The target is a pentatricopeptide repeat-containing protein from Saliceae, possibly a single domain of it. Its binding site runs across several helices and their connecting loops, and the binder is a 64-residue miniprotein.

Target sequence: MPDRNGVTWACLISGYTRNGMPENACGVLKEMIFEGFLPNRFAFGSAIRACQESELCGIQLGMQIHGLILKSPYANDASLCNVLISMYGKYLGYIDHARSVFDEIEIRNSISWNSIVSVYSQRGDAASCFELFSSMQTTNSDACEN

Starting binder: SRRARLIADSRAILHRLNPGWTDEEADDFIDYDVDVAAVGNSEDEDTADIALEELYEDLVEEAA

Modelled complex:
């Protein structure tokens, strides 16, 4: 077995996803976890992307990844939280999860605001989009206007 | 430039962690991870710079 480190695992995951094989990417993540390796930020990000692109991974694996992130040094990482918002927003029954992730970000950036607005915009929830836009103006964030 | 230095330093770490990679393969990994962190909006330079700095810091930690 070749030596494996967190970046090696992440490279495998991203390689499969980039080559149009998101189901294989999900399999690599499962192997990583099965062998006792804790995913790093690169592996988490790639795996969440694969969940969004694969019919086989689904929201259940995404929720497992979210739980692992919460136990990791990356629990408050804005970039992973932003990716989680996008993932949860894809699934109709999980919009509240997307909002909860957004609410827990310590330091939101423009990506955070654009991500949550996109979740509601794609669902046609103009009232929530308007509320979020008003909140952006109050926090003095310059943000993508939908 | 800071962006060019971060890319070059990240590429060097990736070569050490993946000794068979070409520069193009390392750059492709960097571009992919930056786009993941940018939630698909890596063409915005401010967004890409945020993601790139995080990538570099995490690579340094991984290689330590």

None of these binders has been made or assayed, so every structure and binding effect is a prediction. Each candidate is built on and compared with the template, the best design so far. Mutations are always in the binder, and target residues are marked as such.

What does D33K do in helix 2, where the aspartate forms a salt bridge with target R41 and lies against target F42? The mutation is computed to be unfavorable. The candidate cannot be placed reliably, but a lysine would probably repel the arginine that the aspartate attracts.

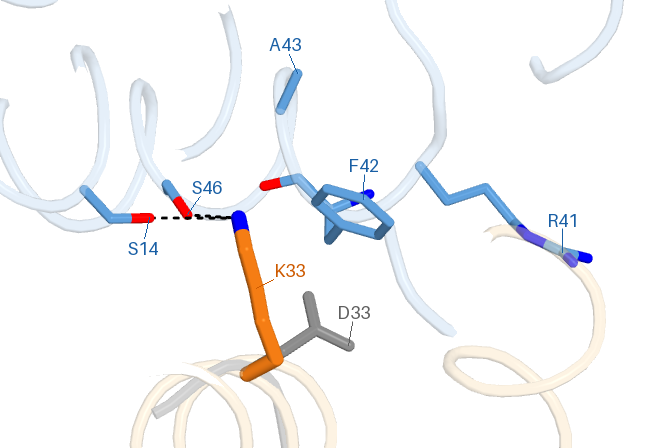
D33K near target R41 and F42, with the old side chain in gray, the new one in orange and target residues in blue. In every panel, a dashed line is a polar contact in that particular model; the discussion ignores those that don't recur across predictions.

How does L59W fare in helix 3, where the leucine rests on target V7 and F42? This candidate is predicted to bind more weakly. Its position on the target is uncertain, though the large indole ring may not fit the space that leucine fills.

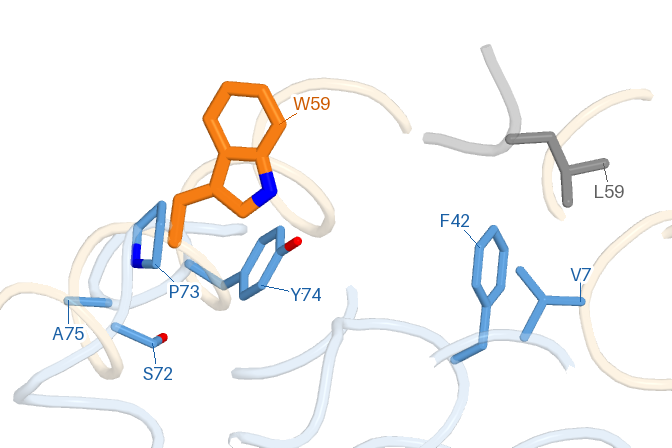
L59W laid onto the template's pose, beside target V7 and F42.

What follows from E62Q, given that this helix 3 glutamate touches target G6 and V7 and hydrogen-bonds to target N40 and the G6 backbone? Weaker binding is predicted. No dependable structure emerges, but a neutral amide may accept those hydrogen bonds less well than a carboxylate.

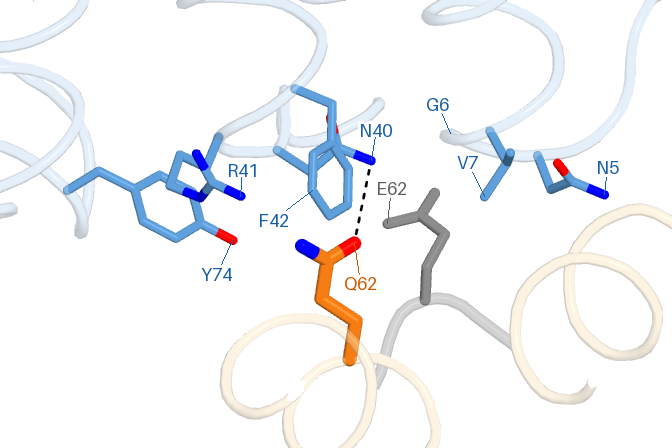
E62Q with target G6, V7 and N40.

What happens when V36M and D58L replace a helix 2 valine touching target G45 and R49 and a helix 3 aspartate that pairs with target R41 and touches target F42? Together they are computed to be strongly unfavorable. The new contacts are unresolved. Methionine might crowd the target helix, but neither mutation can be blamed alone.

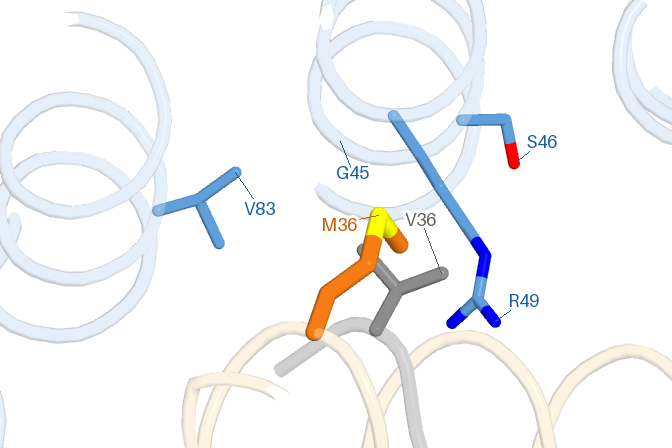
V36M with target G45, S46 and R49.

How does G40W affect a loop whose glycine only grazes target R49? The candidate is predicted to bind more weakly. Its placement is unclear, and so slight an original contact does not explain the loss.

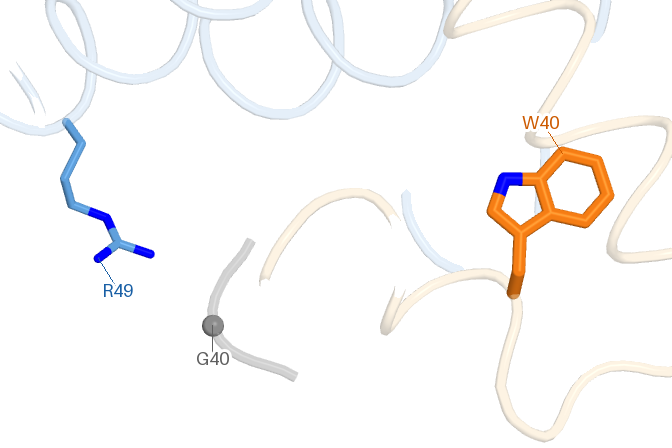
G40W laid onto the template's pose, near target R49.

And G40S, which puts a small side chain at that same position bordering target R49? This mutation is computed to be highly unfavorable, again without a trustworthy structure. Since both small and large replacements lose ground, the loop may need the backbone flexibility of glycine.

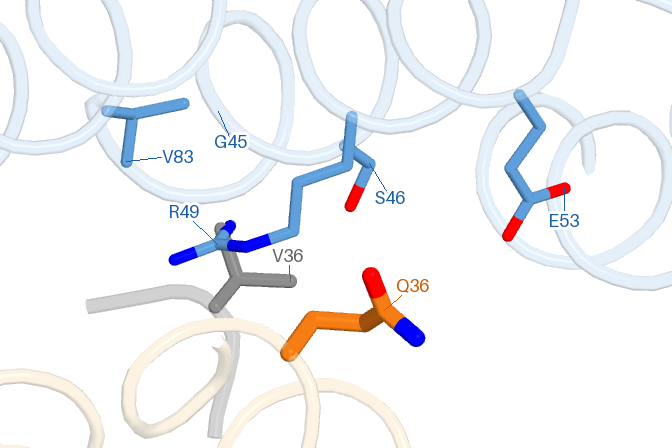
G40S laid onto the template's pose, near target R49.

What about W21I with V36Q, changing the loop tryptophan that lies on target C11 and the valine against target G45 and R49? Much weaker binding is predicted, and the binding geometry is uncertain. Shrinking one nonpolar side chain and making another polar could both cost packing, although their effects cannot be separated.

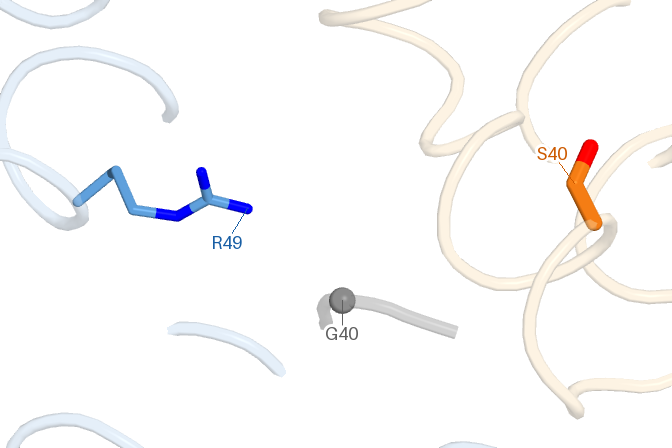
V36Q with target G45, R49 and V83.

What results from F29A with E62N, when the helix 2 phenylalanine covers target A10, C11 and F42 and the glutamate reaches target G6, V7 and N40? The pair is computed to be unfavorable. Without a reliable model, the missing ring and the shorter, uncharged side chain both remain plausible causes.

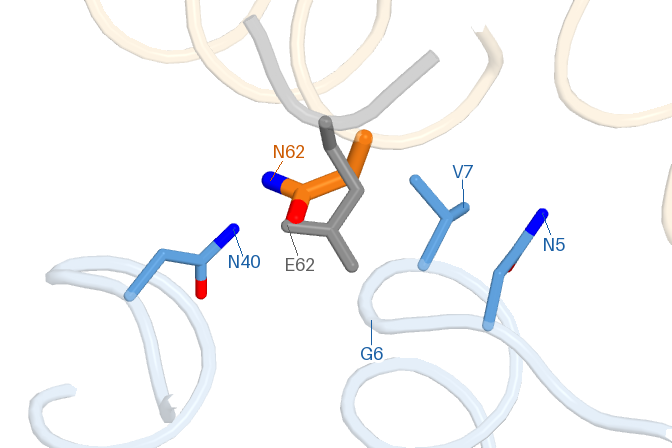
E62N with target G6, V7 and N40.

How does L59R compare with the leucine resting on target V7 and F42? The arginine candidate is predicted to bind more weakly, so the starting binder remains the template. Its contacts cannot be assigned, but this result and L59W suggest a spot suited to a medium-sized nonpolar residue.

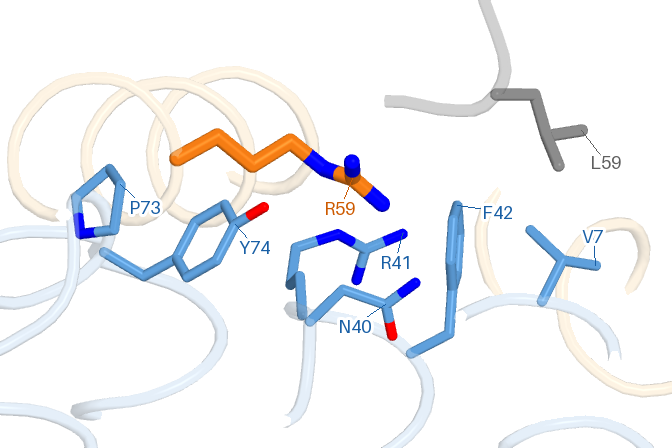
L59R laid onto the template's pose, beside target V7 and F42.

What do E54Y and L55V do in helix 3, where the glutamate sits near the likewise negative target D77 and the leucine touches target F42? The candidate is predicted to bind much more tightly and becomes the template. Binder Y54 lies against target R41 and S79 and hydrogen-bonds to target N109, while V55 keeps the leucine's contact. Elsewhere, binder D28 and E57 gain salt bridges to target R18 and R41, respectively. Trading charge repulsion for aromatic packing probably helps, though neither mutation is tried alone.

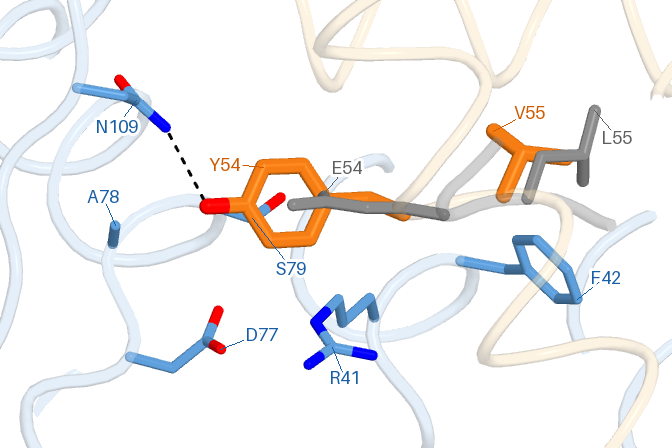
E54Y and L55V with target R41, F42, D77, S79 and N109.

What is the effect of A37F, at a helix 2 alanine that scarcely reaches target S79 and I111? It is computed to be favorable and is carried forward. The ring meets target R41, F42 and S79, apparently filling space that alanine leaves empty, although binder V39 and Y54 give up some packing.

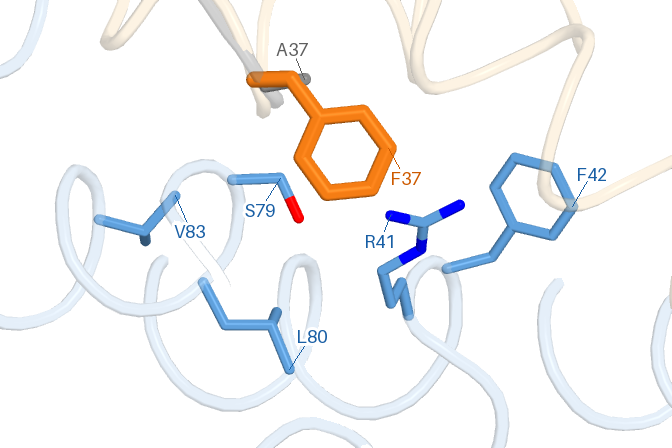
A37F with target R41, F42 and S79.

How do Y32L and T47N fare, when the helix 2 tyrosine touches target S14 and R18 and hydrogen-bonds to target S46, and the helix 3 threonine touches target I111? The combination is computed to be strongly unfavorable. Binder L32 contacts target F42 instead, N47 stays on target I111, and binder D28 loses its salt bridge to target R18. Leucine probably cannot replace the tyrosine's reach and hydroxyl group, but T47N may contribute too.

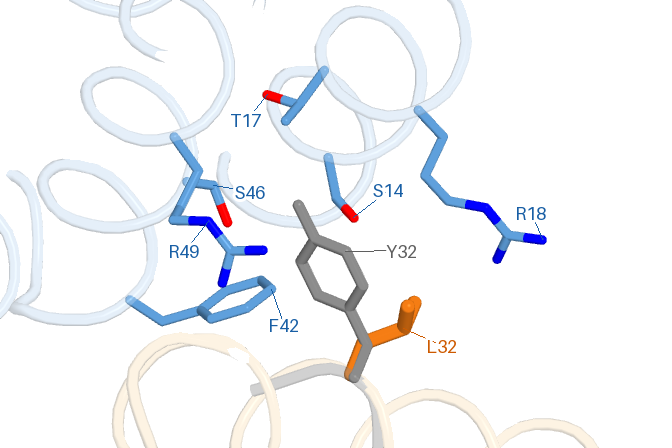
Y32L with target S14, R18, F42 and S46.

What comes of D35V with V39P, replacing a helix 2 aspartate held to target R49 by a salt bridge and a backbone hydrogen bond, and a loop valine touching target N82? This candidate is predicted to bind far more weakly. Binder V35 hardly meets target R49, P39 rests on target S86, and binder Y32 loses its hold on target S46. The lost charge pair, a loop stiffened by proline, or both could be responsible.

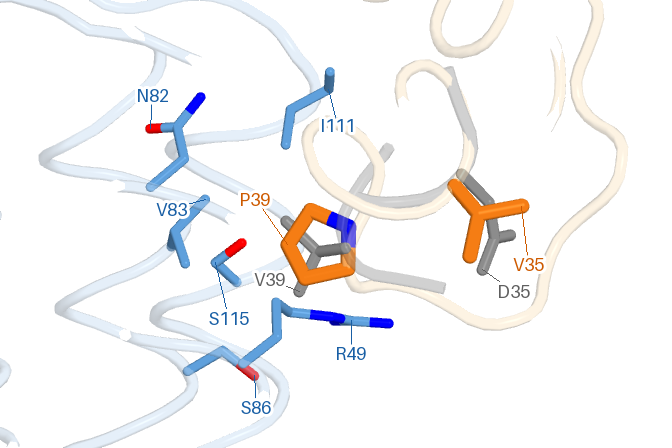
D35V and V39P with target R49, N82 and S86.

What does D58G do, now that the aspartate touches target R41 and F42, hydrogen-bonds to their backbone and forms a salt bridge with that arginine? Tighter binding is predicted, and the mutation joins the template. Glycine makes little contact itself, while binder F37 leaves target F42 for target G45, L80 and V83. The local contacts do not explain the gain, but removing the side chain may let that ring settle better.

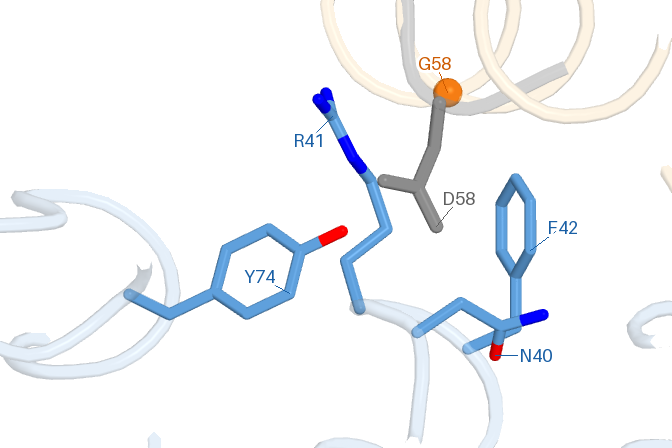
D58G with target N40, R41 and F42.

What about V39I with D46E, where the loop valine now touches target N82 and I111 and the helix 3 aspartate has no lasting contact? Predicted binding is essentially unchanged, and the template is kept. Binder I39 touches target N82 and V83, while E46 finds no stable partner. Both mutations preserve side-chain chemistry, which may be why the pair matters little.

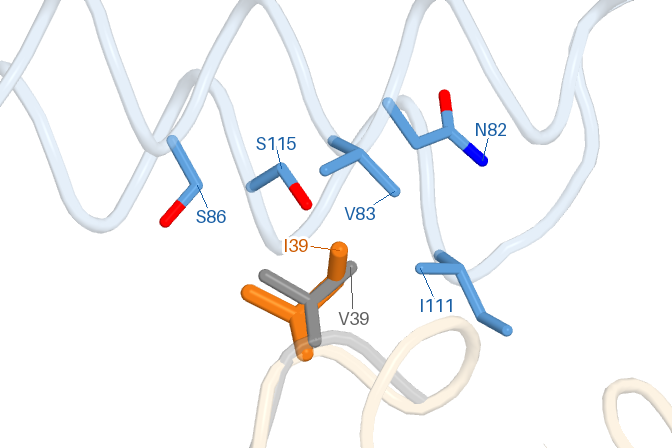
V39I with target N82, V83 and I111.

How does L59R behave in this template, where the leucine rests only on target F42? Here it is computed to be very unfavorable. The arginine holds no consistent contact, and the binder shifts, parting its L14 and W21 from target V7 and its L17 from target N5. A long, charged side chain again seems ill suited to this nonpolar patch.

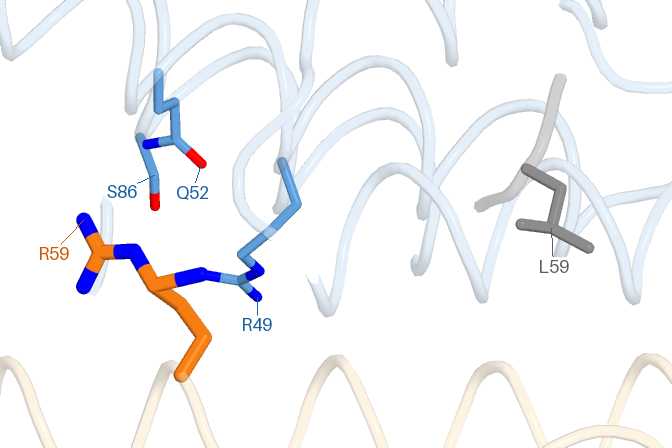
L59R with the template laid onto the new pose, showing target R49, Q52 and S86.

The best design overall carries A37F, E54Y, L55V and D58G. It is predicted to bind much more tightly than the starting binder, with a confidently modelled interface.

Final binder: SRRARLIADSRAILHRLNPGWTDEEADDFIDYDVDVFAVGNSEDEDTADIALEYVYEGLVEEAA

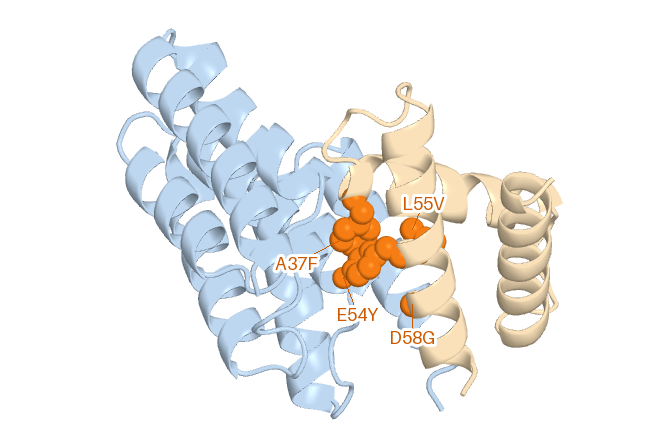
The final complex, with the target in pale blue, the binder in pale orange and side chains that differ from the start as orange spheres.

Against this target, the predictions favor nonpolar cover for target F42, supplied by binder F29, V55 and L59, and a compact V36 against target G45. They also favor aromatic binder residues: Y32 hydrogen-bonding to target S46, F37 reaching target L80 and V83, and Y54 in place of an acid beside target D77. Acidic side chains suit the target's arginines, with binder D28 facing target R18, D35 facing target R49, and E57 and E61 facing target R41. Acids are also preferred at binder positions 33 and 62, and glycine at 40 and 58.

The predictions argue against a positive charge at binder position 33, a neutral amide at 62, and tryptophan or arginine at 59. With less certainty, because the mutations come in pairs, they also discourage lengthening binder V36, placing proline at 39, removing the acid at 35, or giving up the rings at 21, 29 and 32.